How does a small helical protein grip a surface that is mostly greasy but edged with polar groups? This site on pyrroline-5-carboxylate reductase from Actinomycetes mixes leucines, valines and a phenylalanine with exposed backbone and a glutamate. A binder has to cover the first kind of surface without stranding hydrogen-bonding groups on the second.

The target: MKRIGIIGAGEIGRAIVTGLCDGDDEAPEVFLSPRGAGTAAELSGRFETVRVCAGNQEVVDRSEVVIIAVRGRDRHEALAGLRVDGGRTVVSVMAGVGIDDLRRTLATEAPLVRAIPLPAARERRSVTVTYPSHPVADSLFERLGGVLPVEDEAAFNVFSALTGSPR

The starting minibinder: DSSEEDEKAWEKLVNELLEKLKEAKKNGKSKEEMEEILEEYIEKLKKMIPPSRYRLLNRFKKFVEQIIDVWFEKQ

In silico complex, binder last:
């Protein structure tokens, strides 16, 4: 896995990029959406392999794995008109957005994985809960501290609820 | 088969743990109190699984510890 896109470079996006790029192993190329410009500019200035794209479609087109890290309420605006072919893998870290909702929003045949990385991913110390298990996502989150795949989305949602307090 | 019944029992204990931790957070329990609850349940869960699953249990334990850390770092 050599090319990773991130749409929505909030605090968890920053933690993921930092964990991937600030290690002593070979860093992947990372392609960031232009929204969240302060974070995106900081990360691209800090890491030579991190680039800010002109828009979300370029992020997808350049990436083998696309991480969606916008707030769930912003998903329709952020993902409108986005084309994601089935050769890519999509990882969503949005709270409260289920696989069926994400499939409808993206209108894609690509594998979709939900994940709960934690801020300690910055130091490669995050165990990340995932659903469903997928080799691409598993490999990504093993680099960030470990993966804990769960067997159904109801179990995933229980873990997801621990990370925040939205009603 | 007994493996399905064991999986249901394991899931029940996990759900009980997570509900107890959410209640403890709501009631303002200390970090140490929540870590004690976690340890109690990890020992129960460990008795229900073969050693081949201890790696996953340790990852589950670590994830929950990290959630507890987040709860107390935000306060």
């Amino acid at each position: 896995m050599k090319r990773i896109g991130i749409i929505g470079a909030g605090e968890i996006g920053r933690a993921i990029v930092t964990g991937l790029c600030d290690g002593d192993d070979e860093a992947p190329e990372v392609f960031l959406s232009p929204r969240g410009a302060g974070t995106a500019a900081e990360l691209s200035g800090r890491f030579e392999t991190v680039r800010v794209c002109a828009g979300n479609q370029e992020v997808v087109d350049r990436s083998e794995v696309v991480i969606i890290a916008v707030r769930g309420r912003d998903r329709h605006e952020a993902l409108a008109g986005l084309r994601v072919d089935g050769g890519r893998t999509v990882v969503s870290v949005m709270a409260g957005v289920g696989i069926d909702d994400l499939r409808r929003t993206l209108a894609t045949e690509a594998p979709l994985v939900r994940a709960i990385p934690l801020p300690a991913a910055r130091e490669r110390r995050s165990v990340t809960v995932t659903y469903p298990s997928h080799p691409v996502a598993d490999s990504l989150f093993e680099r960030l501290g470990g993966v804990l795949p769960v067997e159904d989305e109801a179990a995933f949602n229980v873990f997801s609820a621990l990370t925040g307090s939205p009603r | 088969d007994s493996s399905e019944e064991d999986e249901k029992a394991w899931e029940k204990l996990v759900n009980e743990l997570l509900e107890k931790l959410k209640e403890a957070k709501k009631n303002g329990k200390s970090k140490e109190e929540m870590e004690e609850i976690l340890e109690e349940y990890i020992e129960k869960l460990k008795k229900m699984i073969p050693p081949s699953r201890y790696r996953l249990l340790n990852r589950f334990k670590k994830f929950v510890e990290q959630i507890i850390d987040v709860w107390f770092e935000k306060q």

Every structure and every effect on binding here is a computer prediction, not a measurement. Each mutant is made from the running best and compared with it. Residues numbered up to 75 are the binder's, and those above 100 are the target's.

## Mutant 1: several sites at once

Q: Binder K22 and W71 rest on target L162, with W71 also hydrogen bonding to its backbone. I67 touches L118, L162 and T163, while E35 has no steady partner. What does K22→N/E35→L/I67→V/W71→I do?

A: The predicted effect is strongly negative, and no reliable pose emerges. Shrinking the side chains around L162 may be responsible, but no mutation is isolated.

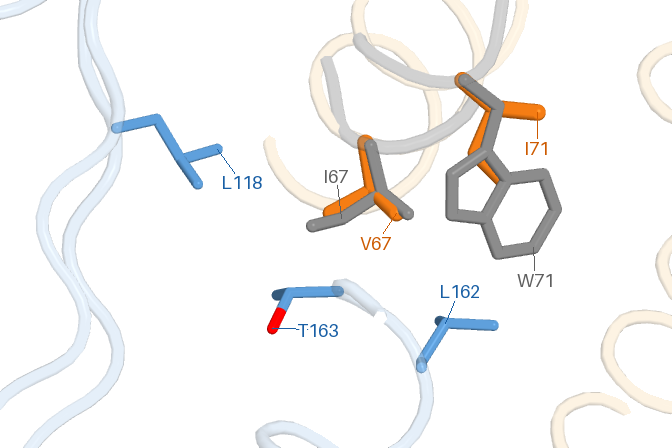
I67→V and W71→I beside target L118, L162 and T163, with old side chains gray, new ones orange and target residues blue. Here and below, any dashes link polar atoms that lie close in one sampled model; only those that persist from model to model count as bonds in the text.

## Mutant 2: an isomer at 67

Q: E11 makes no steady contact, and I67 sits against L118, L162 and T163. How does E11→A/I67→L fare?

A: It underperforms in silico and cannot be placed with confidence. Leucine branches farther from the backbone and may fit less well, though E11→A could also matter.

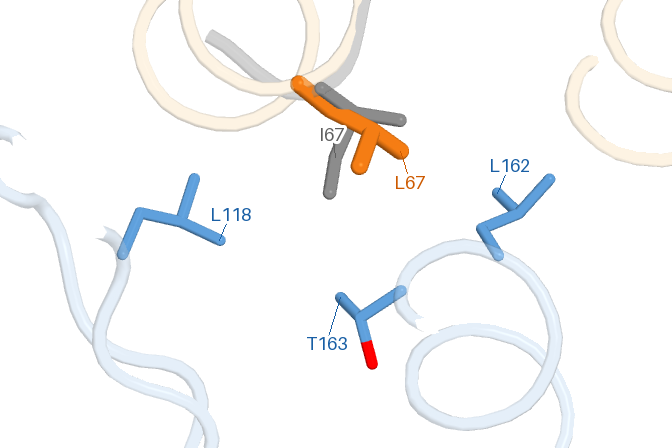
I67→L near target L118, L162 and T163.

## Mutant 3: an amide at 22

Q: K22 lies against L162. What about K22→Q alone?

A: Predicted binding is weaker, with an uncertain pose. Lysine's long, flexible hydrocarbon stem probably covers leucine better than glutamine can.

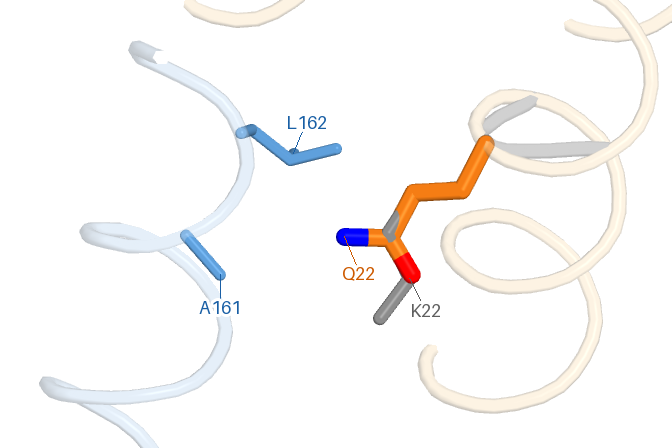
K22→Q beside target A161 and L162.

## Mutant 4: a ring at 22

Q: K22 contacts L162, and L56 only grazes L148. What comes of K22→W/L56→I?

A: It underperforms badly in silico, with no dependable pose. Tryptophan may be too bulky here, although its effect cannot be separated from that of L56→I.

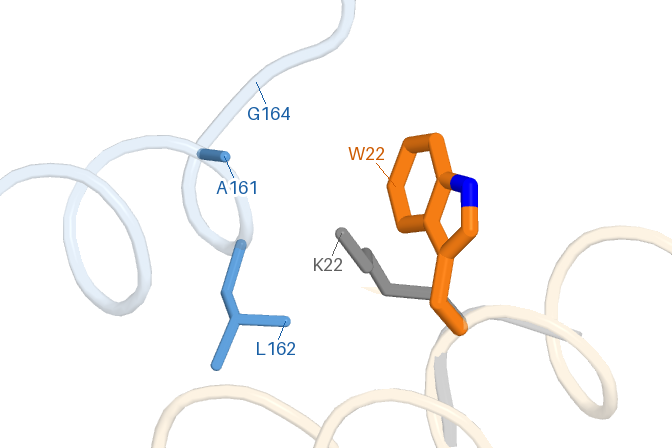
K22→W, overlaid on the earlier pose, near target A161, L162 and G164.

## Mutant 5: added lysines

Q: N15 brushes V158, and Q66 hydrogen bonds to the backbone of R125 and V127. How does N15→K/Q66→K do?

A: Predicted binding is much weaker, and the placement is unreliable. An amide both donates and accepts hydrogen bonds, whereas lysine only donates, a plausible cost at 66.

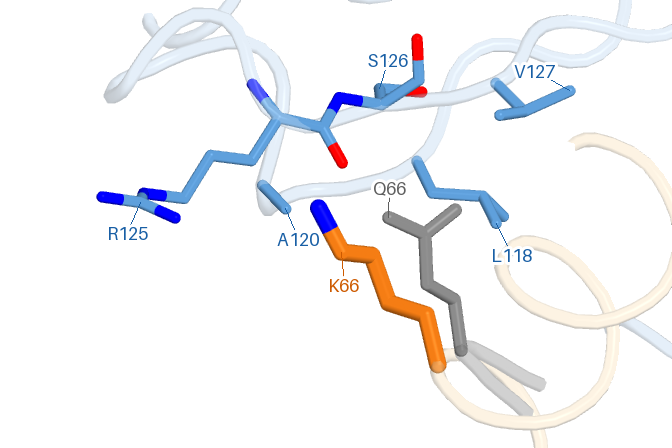
Q66→K, overlaid on the earlier pose, near target R125, S126 and V127.

## Mutant 6: a ring at 66

Q: What if Q66→F alone replaces the amide that bonds to R125 and V127?

A: The predicted effect is strongly negative, leaving no trustworthy pose. Phenylalanine's ring cannot make those backbone bonds, which suggests they help anchor the binder.

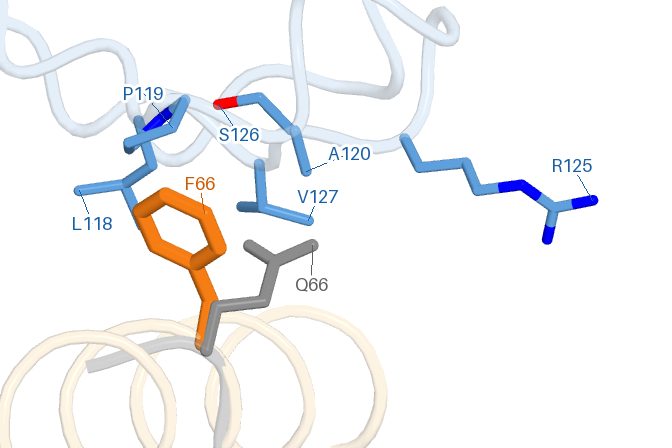
Q66→F, overlaid on the earlier pose, near target R125, S126 and V127.

## Mutant 7: the terminus and position 25

Q: Neither D1 nor K25 steadily touches the target. Does D1→M/K25→R matter?

A: It outperforms in silico, and both mutations are carried forward. R25 hydrogen bonds to the G164 backbone and lies against S165 and P166, while I67 loses touch with T163. M1 finds no partner, so arginine's reach is the likelier explanation.

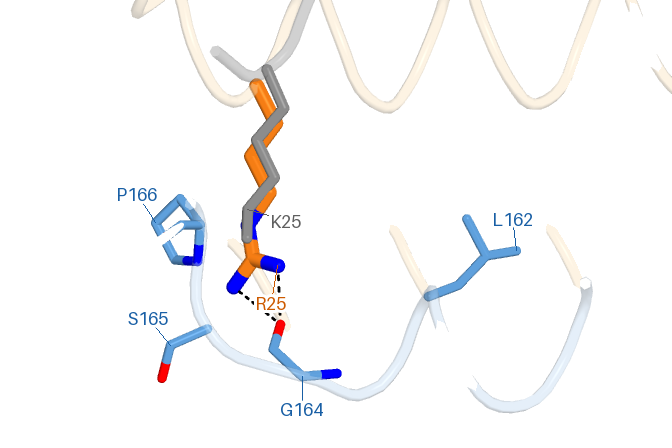
K25→R beside target G164, S165 and P166.

## Mutant 8: the end of helix 3

Q: W71 covers L162 and bonds to its backbone, while K74 has no steady contact. What does W71→M/K74→Q do?

A: Predicted binding is far weaker, with no convincing pose. Methionine lacks both the broad face and the NH of tryptophan's ring, which may explain the drop.

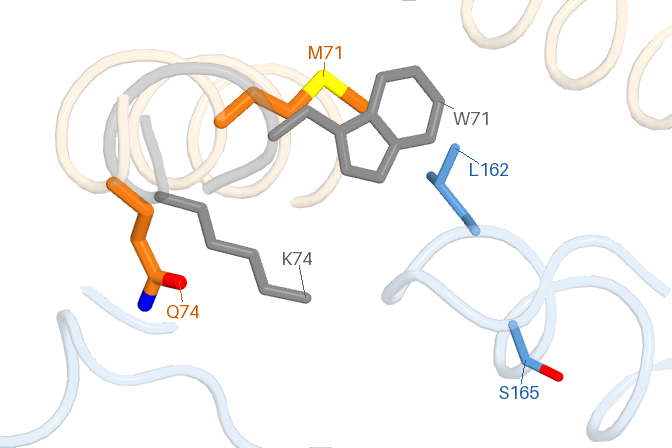
W71→M and K74→Q near target L162 and S165.

## Mutant 9: a charge at 56

Q: In the running best, L56 rests on L148. How does L56→R fare?

A: The predicted effect is positive, and R56 stays. It keeps the L148 contact and adds a hydrogen bond to the P149 backbone, though F60 loses L148. Arginine's greasy stem and polar tip seem well suited to this strand.

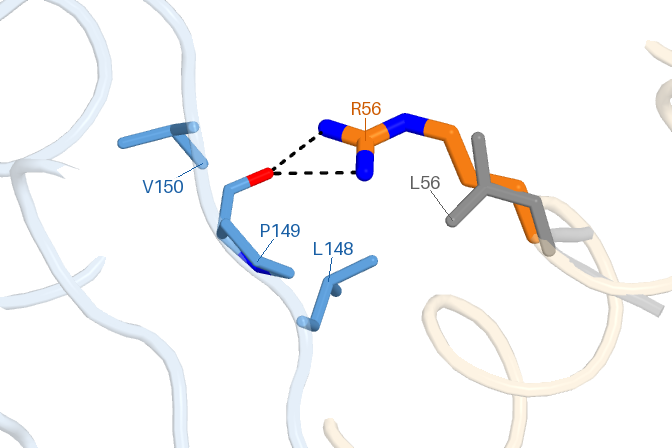
L56→R beside target L148, P149 and V150.

## Mutant 10: shorter side chains

Q: K62 touches V127, and E73 has no steady partner. What follows from K62→T/E73→A?

A: Predicted binding is stronger, so both join the running best. T62 still touches V127 and A73 makes no steady contact, leaving the gain unexplained by contacts.

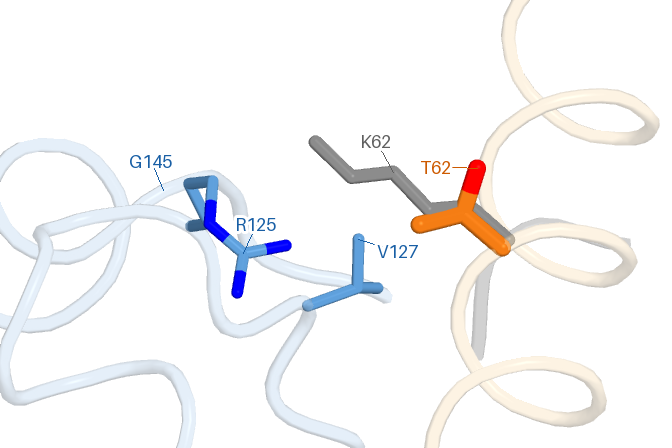
K62→T near target R125, V127 and G145.

## Mutant 11: positions 67 and 71

Q: I67 meets L118 and L162, and W71 covers and bonds to L162. What about I67→N/W71→L?

A: This mutant underperforms by a wide margin in silico. The binder shifts pose, with N67 out of contact and L71 against A155. The original pair probably helps fix its position over L162.

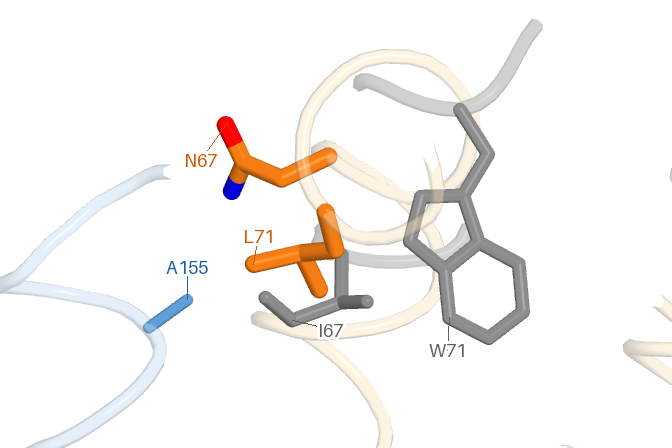
W71→L and I67→N near target A155, with the old binder overlaid on the new pose.

## Mutant 12: helix 1 and position 67

Q: E11 has no steady contact, N15 skims V158, L18 now touches only L162, and I67 meets L118 and L162. How does E11→K/N15→L/L18→F/I67→V do?

A: It outperforms in silico and becomes the running best. L15 settles on V158, F18 spans V158, F159 and L162, and V67 keeps isoleucine's partners while regaining T163. K11 stays unengaged. Fuller coverage of the target's hydrophobic helix probably helps, but the credit belongs to the whole set.

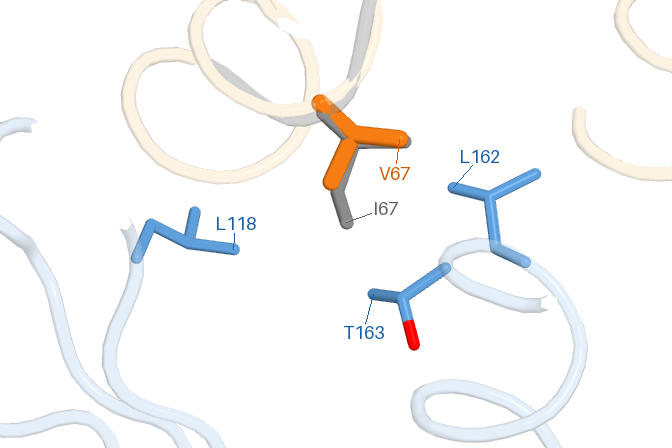
I67→V beside target L118, L162 and T163.

## Mutant 13: a charge at 63

Q: F63 nestles among I116, L118, V127, V129 and F159. What does F63→R do?

A: Predicted binding is weaker. R63 keeps those neighbors and hydrogen bonds to T163 and the backbone of I116 and V127. Elsewhere, Q66 gains S126, but R25 loses its G164 bond, R59 loses G146 and V67 loses T163. Burying a charge likely costs more than the new bonds repay.

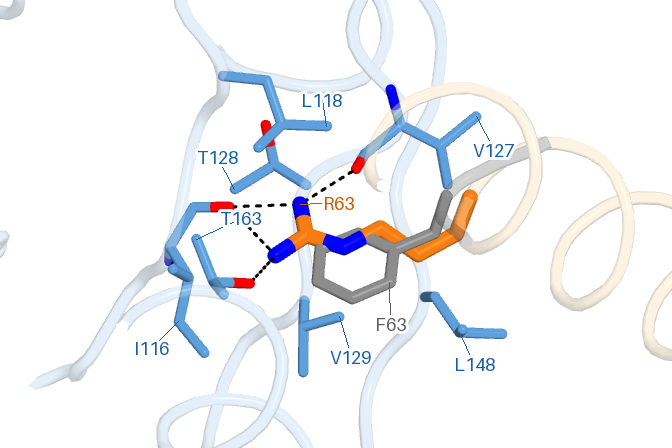
F63→R among target I116, L118, V127, V129 and T163.

## Mutant 14: exchanging aromatics

Q: K11 is unengaged, F18 spans V158, F159 and L162, F63 fills its pocket, and V67 meets L118, L162 and T163. How does K11→L/F18→N/F63→W/V67→I fare?

A: The predicted effect is strongly negative. L11 finds A155, W63 extends to L162 and T163, and I67 keeps valine's partners. N18 bonds to the V158 backbone but gives up F159, and R25 loses its G164 bond. Lost hydrophobic cover at 18 or crowding at 63 could outweigh the added contacts.

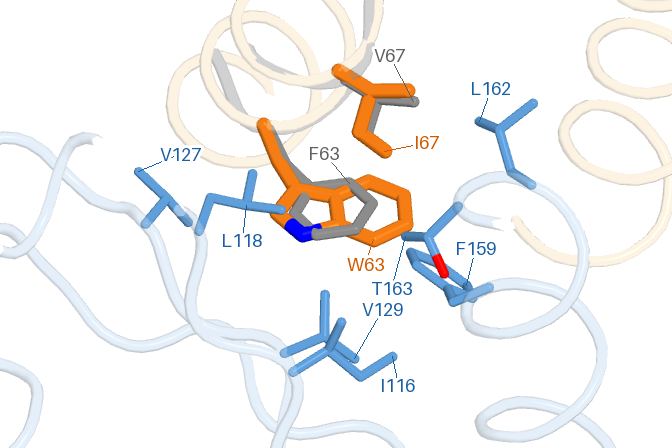
F63→W and V67→I among target I116, L118, V129, F159, L162 and T163.

## Mutant 15: trimming helix 3

Q: E7 and N27 lack steady contacts, F60 touches F159, and V67 meets L118, L162 and T163. What comes of E7→K/N27→Q/F60→L/V67→A?

A: It underperforms in silico. K7 and Q27 remain unengaged and L60 keeps F159, but A67 reaches only L162, and K22 slips from L162 to A161. Alanine may simply be too small.

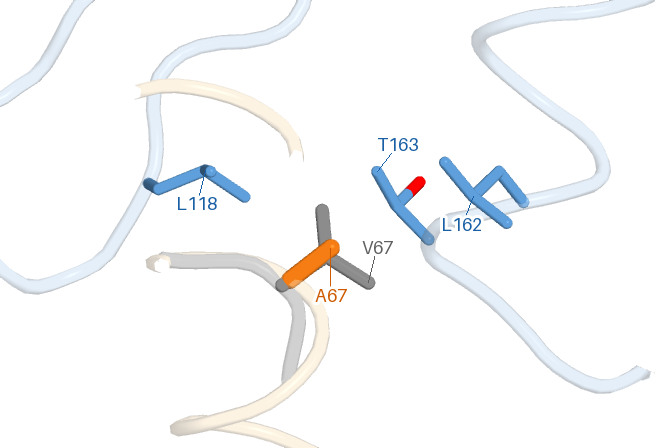
V67→A near target L118, L162 and T163.

## Mutant 16: aliphatics at 60 and 63

Q: Both F60 and F63 touch F159, and F63 also meets I116, L118, V127 and V129. What about F60→I/F63→L?

A: Predicted binding is much weaker. I60 trades F159 for L148, L63 falls short of I116 and L118, and V67 also loses L118. The smaller side chains probably leave the pocket underfilled.

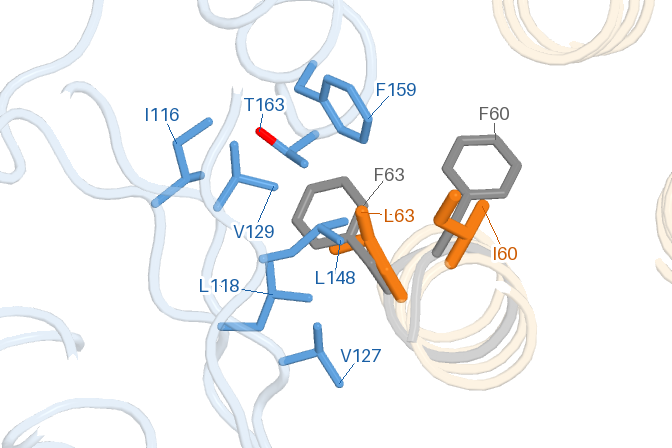
F63→L and F60→I near target I116, L118, V127, V129, L148 and F159.

## Mutant 17: rearranging charges

Q: R59 forms a salt bridge with E142, touches G146 and bonds to the V147 backbone. F60 meets F159, Q66 bonds to R125 and V127, and K11 is unengaged. How does K11→R/R59→G/F60→R/Q66→E do?

A: The predicted effect is heavily negative. The pose changes, and none of the new residues holds a steady contact. Removing several anchors together is the likely cause.

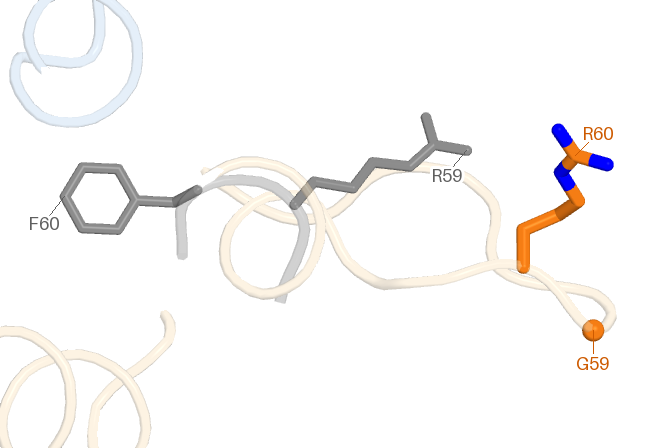
R59→G and F60→R, with the old binder overlaid on the new pose and no target residue close enough to draw.

## Mutant 18: across both helices

Q: F18 covers the target helix around F159, R56 engages L148 and P149, F63 occupies the pocket, and Q66 bonds to R125 and V127. What does F18→M/R56→H/F63→L/Q66→W do?

A: It underperforms severely in silico, with no credible pose. Losses at 63 and 66 would fit earlier mutants, but the individual effects are unknown.

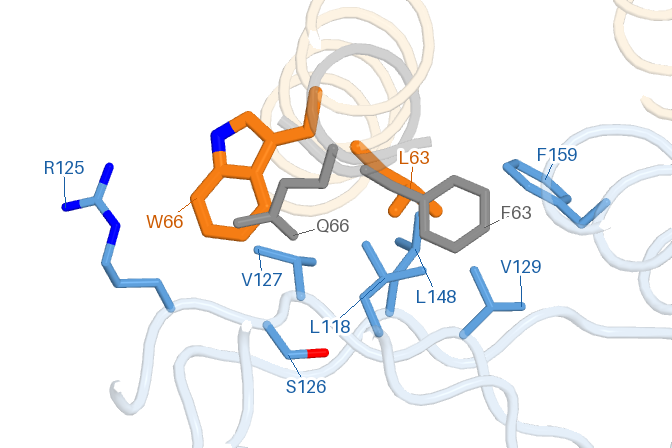
F63→L and Q66→W near target L118, R125, V127, V129 and F159.

## What this target wants

The overall best is mutant 12, carrying D1→M/E11→K/N15→L/L18→F/K25→R/L56→R/K62→T/I67→V/E73→A. Its predicted binding is far stronger than the starting design's, and its interface is modelled with confidence.

Its sequence: MSSEEDEKAWKKLVLELFEKLKEARKNGKSKEEMEEILEEYIEKLKKMIPPSRYRRLNRFKTFVEQVIDVWFAKQ

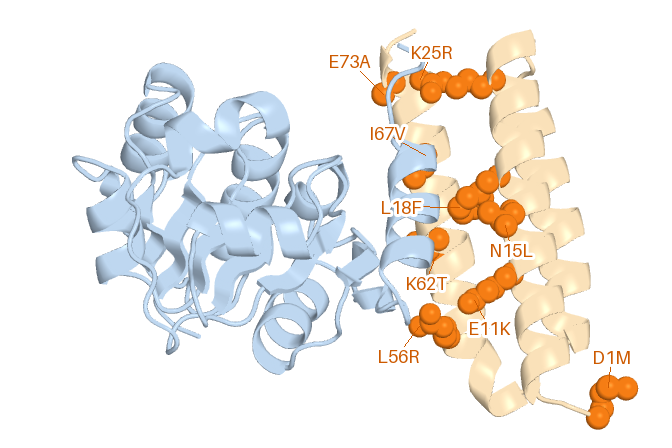
The final complex, with the target pale blue, the binder pale orange and side chains that differ from the start as orange spheres.

The predictions favor a well-fitted hydrophobic center. Binder F63 fills the pocket of target I116, L118, V127, V129 and F159, with F60 alongside and a beta-branched valine or isoleucine at 67. L15 and F18 cover the target helix around V158, K22 and W71 rest on L162, and T62 and V70 touch V127 and P119.

At the rim, they favor polar side chains that reach the target's backbone: R25 to G164, R56 to P149, Q66 to R125 and V127, and R59 to V147, along with its salt bridge to E142.

They disfavor a charge at 63, a ring in place of the amide at 66, and glutamine at 22. Shrinking 60, 63 or 71, or cutting 67 to alanine, also looks costly, though those mutations are only seen in combination. Extra contacts count for little in these models unless their chemistry suits the surroundings.